The target is F-box-like/WD repeat-containing protein TBL1XR1.

Target sequence: MCIHNEVNAIKWDPTGSLLASCSDDMTLKIWSMKQDTCVHDLQAHSKEIYTIKWSPTGPGTNNPNANLMLASASFDSTVRLWDVERGVCIHTLTRHQEPVYSVAFSPDGRHLASGSFDKCVHIWNTQTGVLVHSYRGTGGIFEVCWNATGDKVGASASDGSVCVLDLRK

Starting minibinder: LREEVMGKVAALPGMTTQEQMDTLQDMVKRLERMLAEAGGQDEEIKQLIRMLRRLQMRVAAEAKAEMARRFQ

In silico complex, binder last:
């Protein structure tokens, strides 16, 4: 497996057949273990990528009928959603005003939570790219996570605060 | 420039997480403006920006770990 430039993060897809990496050159690369090659080399963002996450969808997951996606969060204040099979950006999510530090897919892959230094958590529909819900906290958001049923999002912030967002309301 | 940046970096351990992140982001924004004024071609400024963004990643990761310990 050939990885070019300094790598900032590496993540396995849910089945372990694909590896995603991001590096200092702001590219996102997808590697196939079956083909032992880089199958996509994507010019993903205009600044460094802080984190990447795979959707819990596609063959071999609990959500086999939805396509596999990858989310990337960057210091350019955007989140991008990628169709992994096609190697194309399907949504660019541009509501955040500061670097995005965390993204998390809901358990069914239908929503994405994003947290940023701008103190906001945004919830996005992954199919349409439409903003569904927003929350503004008191400190920069370092971590977002979903509960197991996908109806709540937890967020932790730089001022030590923690909040729970109930999306059924 | 480098000495000024490194002096601010050396002061980070005495700050709260929020102060550290505010300081780092302010420095990055300042350096990005300077890089734009130099036509995007100043390698020292580029290197300083990269270093500062890696520090932002580290501060965020340490804050996440600290939060995880609090809620054990």

All structures and binding effects here are predicted from modelled interfaces, not measured.

## Step 1: position 60

Editing binder Ala60 to Gln leaves the ranking about the same. Gln60 lies against target Tyr50 and Phe142, as alanine does, and hydrogen-bonds to the Phe142 backbone. Binder Lys64 loses its own bond to that backbone, so the changes may cancel. The starting design remains the parent.

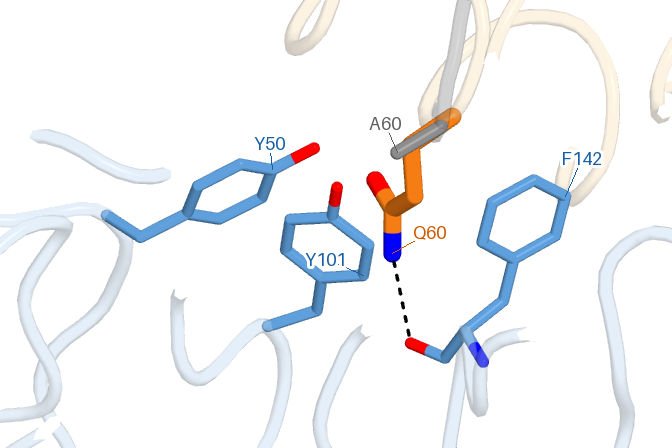
Ala60 to Gln, with the old side chain in gray, the new one in orange, and target Tyr50, Tyr101 and Phe142 in blue. In every panel, a dashed line is a polar contact in that particular model; some don't hold up in repeat predictions, and the text doesn't count them.

## Step 2: positions 57, 60 and 64

With Met57 to Gln, Ala60 to Gly and Lys64 to Arg, the binder ranks lower. In the parent, these helix 3 positions cover target Glu48, Tyr50, Phe75 and Phe142. The variant cannot be placed reliably on the target. Lost nonpolar surface or a glycine-weakened helix could be responsible, but no edit is isolated, and none is kept.

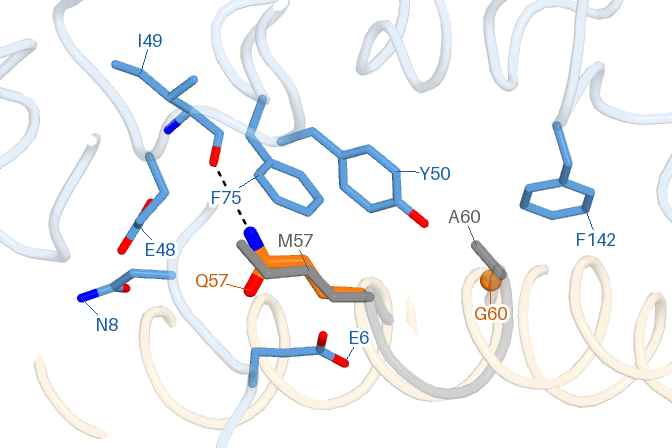
Met57 to Gln and Ala60 to Gly near target Glu48, Tyr50, Phe75 and Phe142.

## Step 3: position 64

Lys64 to His makes the design less likely to bind, by the model. The parent's lysine rests on target Phe142 and hydrogen-bonds to its backbone. The histidine variant's binding geometry is uncertain, so its contacts offer no explanation. Lysine stays.

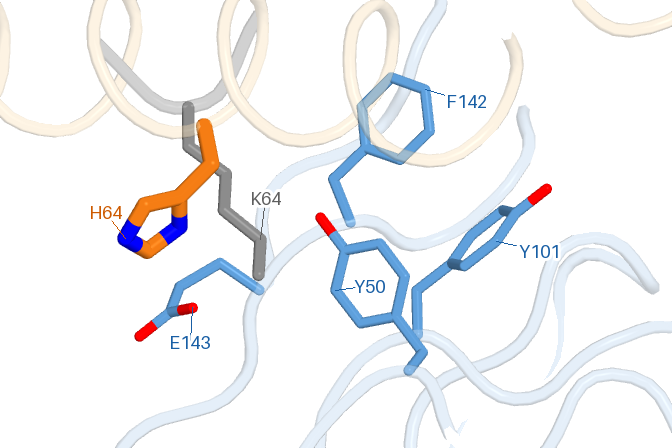
Lys64 to His beside target Phe142 and Glu143.

## Step 4: position 18

Gln18 to Glu, in helix 2, has no clear effect on predicted affinity. Glutamine only grazes target Ser158 and Asp159, and glutamate brushes these and Thr138. The position seems too peripheral here for the added charge to matter, and the parent is unchanged.

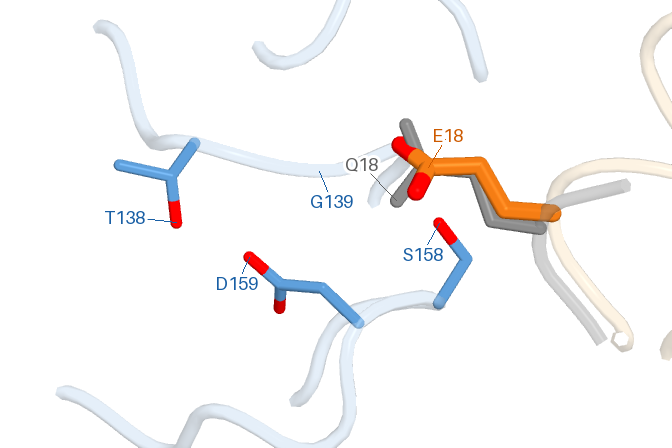
Gln18 to Glu near target Thr138, Ser158 and Asp159.

## Step 5: position 60

Ala60 to Ile is predicted to stabilize the complex. Isoleucine keeps alanine's contacts with target Tyr50 and Phe142 and also reaches Tyr101. A larger hydrophobic group plausibly fills the space among these rings, outweighing the loss of binder Lys64's backbone hydrogen bond and of binder Gln56's contact with target Phe75. This design becomes the parent.

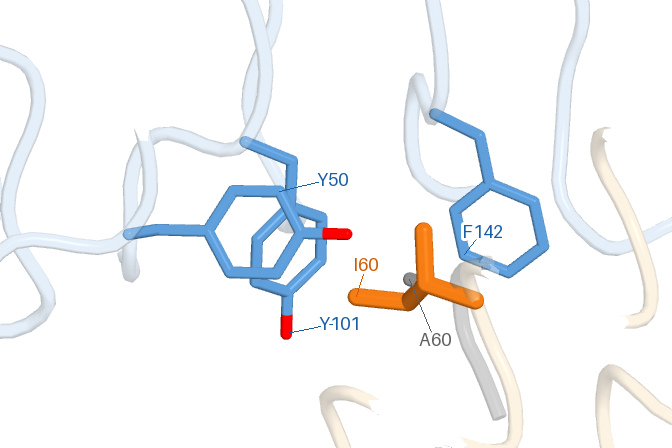
Ala60 to Ile among target Tyr50, Tyr101 and Phe142.

## Step 6: position 64

Lys64 to Arg ranks level with the parent. Both side chains lie against target Glu143, and arginine adds hydrogen bonds to the backbone of target Tyr101 and Phe142. These bring no evident benefit, perhaps because polar groups must shed water to form them. The edit is not carried forward.

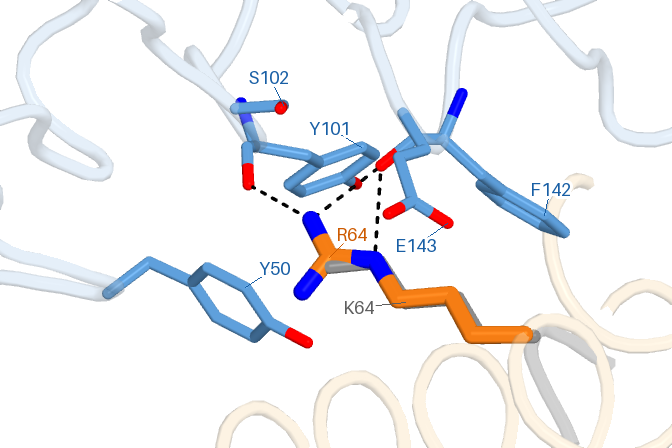
Lys64 to Arg beside target Tyr101, Phe142 and Glu143.

## Step 7: positions 18, 22 and 54

Together, Gln18 to Tyr, Asp22 to Met and Arg54 to Lys are expected to reduce affinity. Tyr18 and Met22 both settle against target Phe117, while Lys54 forms salt bridges with target Glu6 and Asp24. However, position 18 loses the parent's backbone hydrogen bond to target Ser158, and binder Gln25 leaves Phe117. The new packing may simply displace existing contacts, though no single edit can be blamed. All are discarded.

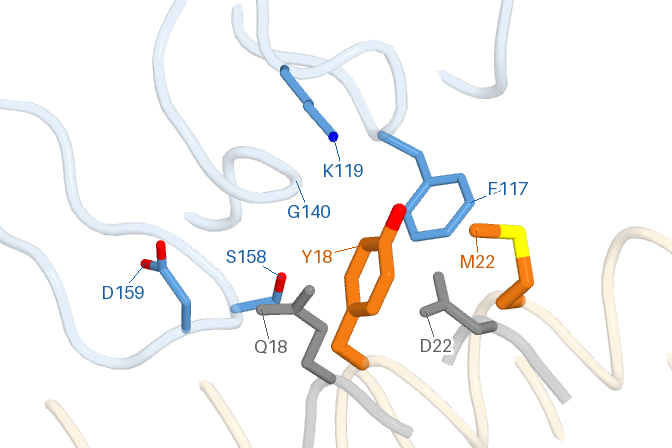
Gln18 to Tyr and Asp22 to Met near target Phe117, Ser158 and Asp159.

## Step 8: position 64

On the Ile60 parent, Lys64 to His ranks worse. Histidine touches target Phe142 in place of Glu143. As histidine also fares worse in step 3 and arginine alone is tolerated, the site probably prefers a long, positively charged side chain near that glutamate. Lysine is retained.

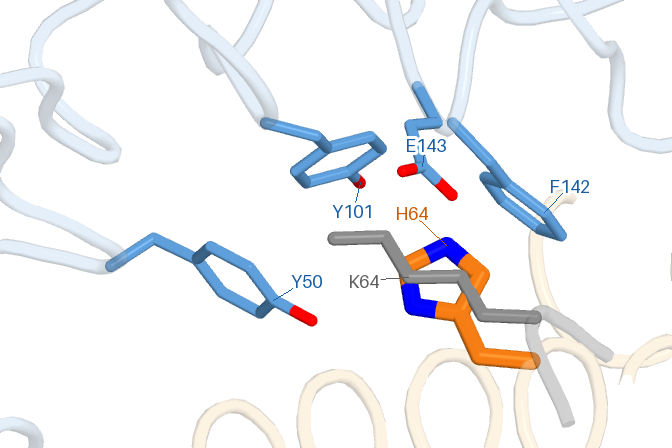
Lys64 to His near target Tyr101, Phe142 and Glu143.

## Step 9: position 57

Met57 to Arg is expected to enhance affinity. Methionine sits against target Tyr50 and Phe75. Arginine gives up Phe75 but keeps Tyr50, reaches target Asn8, forms a salt bridge with Glu48 and hydrogen-bonds to the backbone of Ile49 and Tyr50. Its aliphatic stem and charged tip appear well matched to an aromatic ring bordered by acceptors. The parent now carries Arg57 and Ile60.

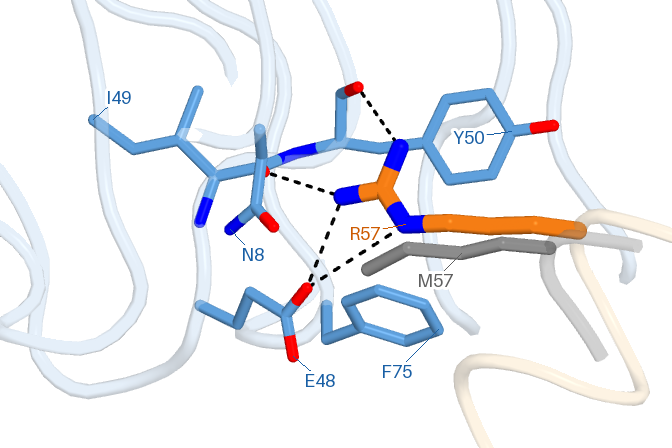
Met57 to Arg with target Asn8, Glu48, Ile49, Tyr50 and Phe75.

## Step 10: position 64

In this background, Lys64 to Arg barely moves the ranking. Arginine trades lysine's packing on target Phe142 and Glu143 for hydrogen bonds to the Tyr101 and Phe142 backbone, and binder Arg70 loses its bond to target Gly160. The two basic residues again look interchangeable, and the parent stands.

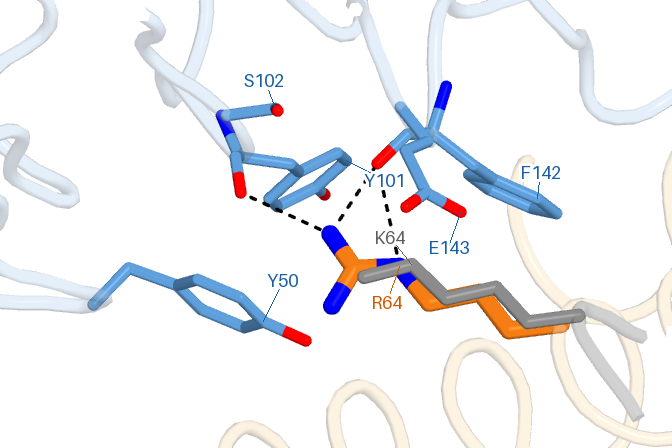
Lys64 to Arg with target Tyr101, Phe142 and Glu143.

## Step 11: position 67

Predicted affinity is essentially unchanged by Met67 to Gln. Methionine's packing against target Ser156, Gly160 and Val162 gives way to hydrogen bonds with Ser156 and the Ala157 backbone. This patch apparently accepts either chemistry. The parent keeps methionine.

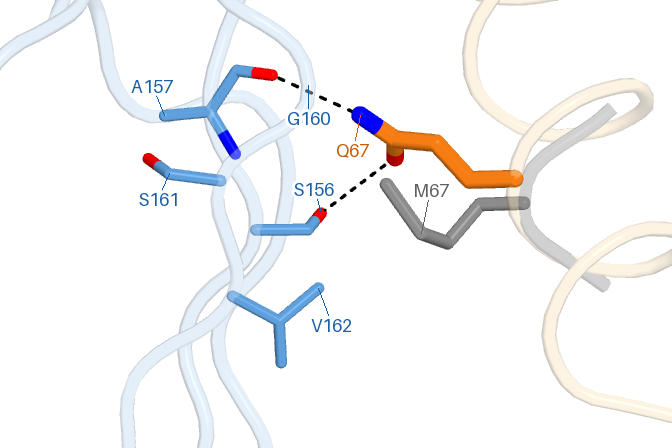
Met67 to Gln near target Ser156, Ala157, Gly160 and Val162.

## Step 12: position 54

Arg54 to His is about neutral in the ranking. Arginine's salt bridges with target Glu6 and Asp24 disappear, and histidine makes no lasting contact. Those ion pairs therefore seem to contribute little, as is common where water competes. The edit is not adopted.

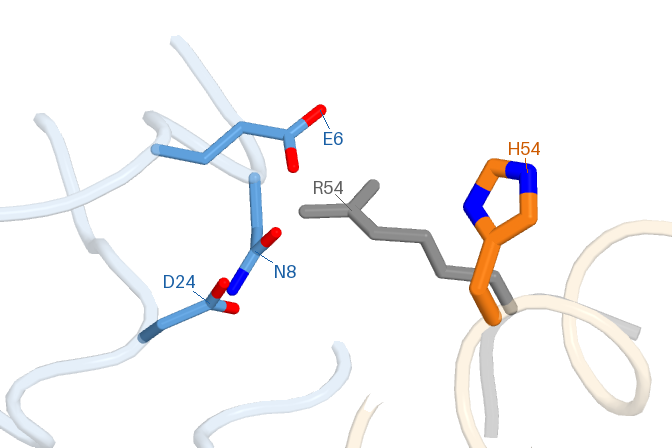
Arg54 to His near target Glu6 and Asp24.

## Step 13: position 34

With Met34 to Lys, the design is about as likely to bind, by the model. Neither side chain at this helix 2 position engages the target consistently, which fits the outcome. The parent is retained.

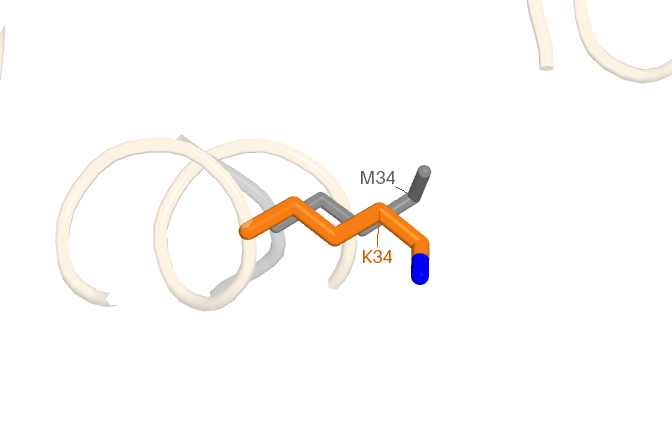
Met34 to Lys, with no target residue close enough to draw.

## Step 14: position 53

Arg53 to Phe ranks neither better nor worse. The edit removes a positive charge near target Lys47, preserves contact with Phe75 and adds packing on Glu48. Any gain may be offset farther along helix 3, where binder Met67 and Arg70 lose contact with target Gly160. Arginine stays.

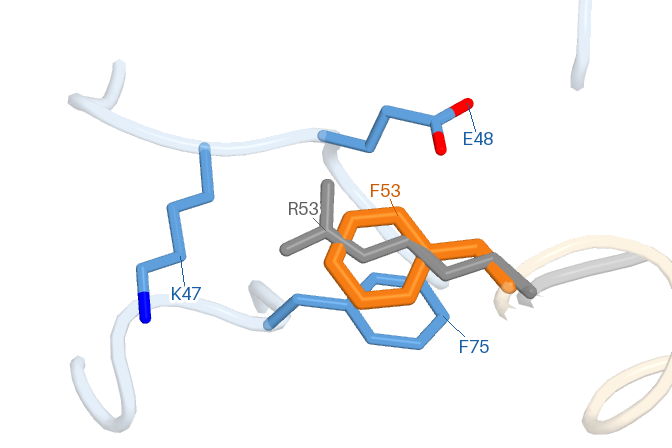
Arg53 to Phe beside target Lys47, Glu48 and Phe75.

## Step 15: position 57

Arg57 to Tyr is predicted to destabilize the complex. Tyrosine still meets target Tyr50 but loses the Asn8 contact, the Glu48 salt bridge and the backbone hydrogen bonds. Binder Phe71 also leaves target Val162. Since methionine likewise trails arginine, packing alone is probably not enough here. The edit is rejected.

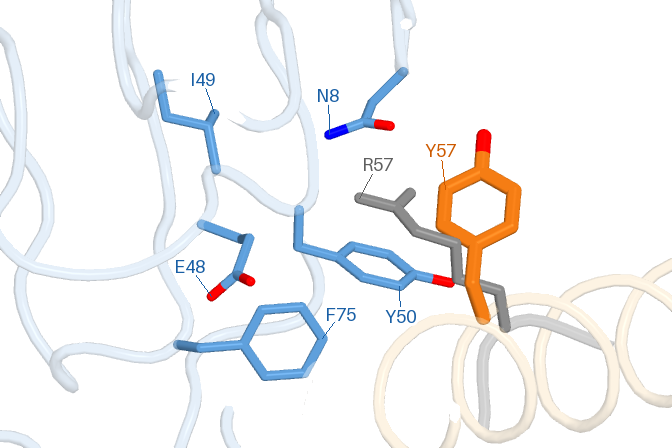
Arg57 to Tyr among target Asn8, Glu48, Ile49 and Tyr50.

## Step 16: positions 53, 54 and 60

The combination of Arg53 to Lys, Arg54 to Asn and Ile60 to Lys ranks far lower. Lys53 gains a salt bridge with target Glu48, while Asn54 loses those with Glu6 and Asp24. Lys60 occupies isoleucine's place among target Tyr50, Tyr101 and Phe142 and pairs with Glu143. Burying a charge among these rings is a plausible cause, since step 12 suggests the position 54 bridges are dispensable, but the edits are not separated. None is kept.

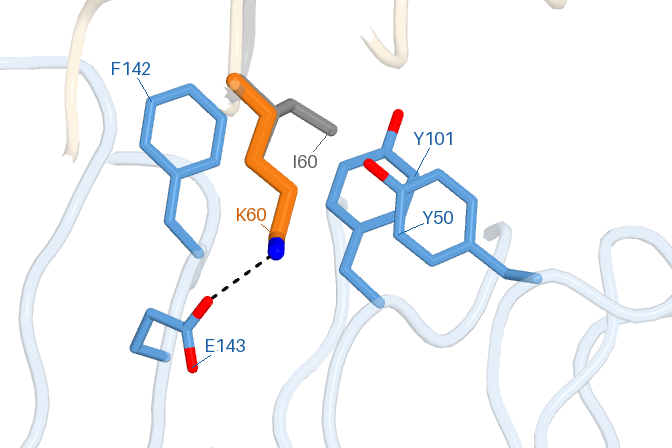
Ile60 to Lys with target Tyr50, Tyr101, Phe142 and Glu143.

## Step 17: positions 17, 55 and 63

With Thr17 to Ile, Leu55 to Asn and Ala63 to Ser, the design ranks higher. Ile17 keeps threonine's contact with target Phe142 but not with Ser158, and Ser63 touches Phe142 as alanine does. Position 55 has no persistent target contact before or after. Binder Gln56 gains a hydrogen bond to target Tyr101, and binder Gln18 meets target Asp159. A more hydrophobic neighbour may suit Phe142, but the credit cannot be divided. All three edits are carried forward.

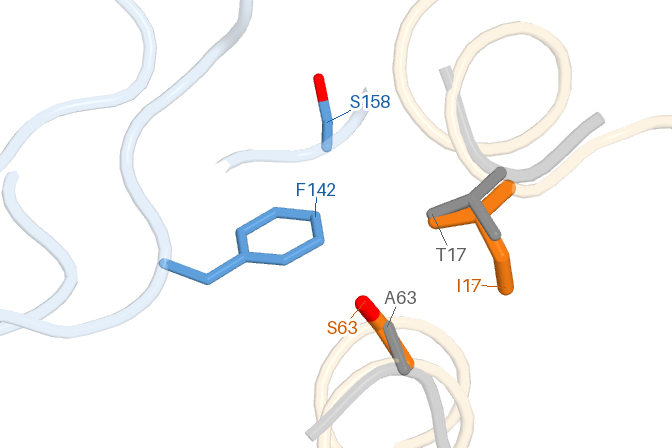
Thr17 to Ile and Ala63 to Ser near target Phe142 and Ser158.

## Final design

The best design, from step 17, carries Ile17, Asn55, Arg57, Ile60 and Ser63. It ranks far higher than the start, and its interface is predicted with confidence.

Final sequence: LREEVMGKVAALPGMTIQEQMDTLQDMVKRLERMLAEAGGQDEEIKQLIRMLRRNQRRVIAESKAEMARRFQ

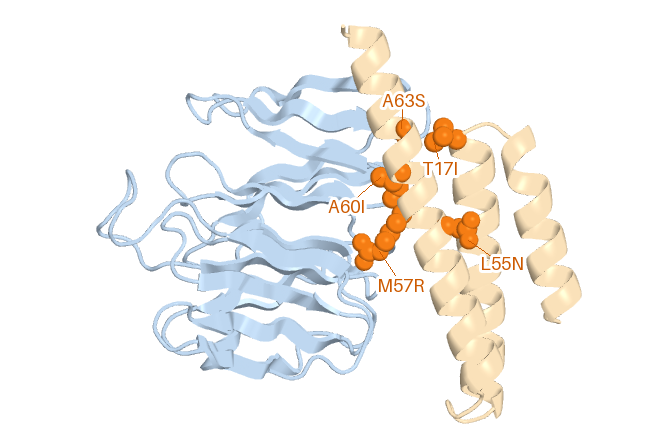
The final complex, with the target in pale blue, the binder in pale orange and side chains that differ from the start as orange spheres.

## What the target wants

The predictions favor hydrophobic coverage of the target's aromatic patch of Tyr50, Tyr101 and Phe142. Binder Ile60 contacts all of these rings, with Met21 and Ile17 alongside. At binder position 57 they favor arginine, which packs on target Tyr50 while bonding to Glu48 and the neighbouring backbone. Position 64 suits lysine or arginine near target Glu143.

Binder Gln25 and Lys29 pair with target Glu98, and binder Glu32 with target Lys47, although no step tests these positions. Single edits at binder positions 18, 34, 53, 54 and 67 make little difference.

The predictions argue against histidine at 64 and against replacing Arg57 with a residue that only packs. Glycine or lysine at 60 is also suspect, though each appears only alongside other edits. Extra hydrogen bonds or salt bridges do not by themselves ensure better predicted binding.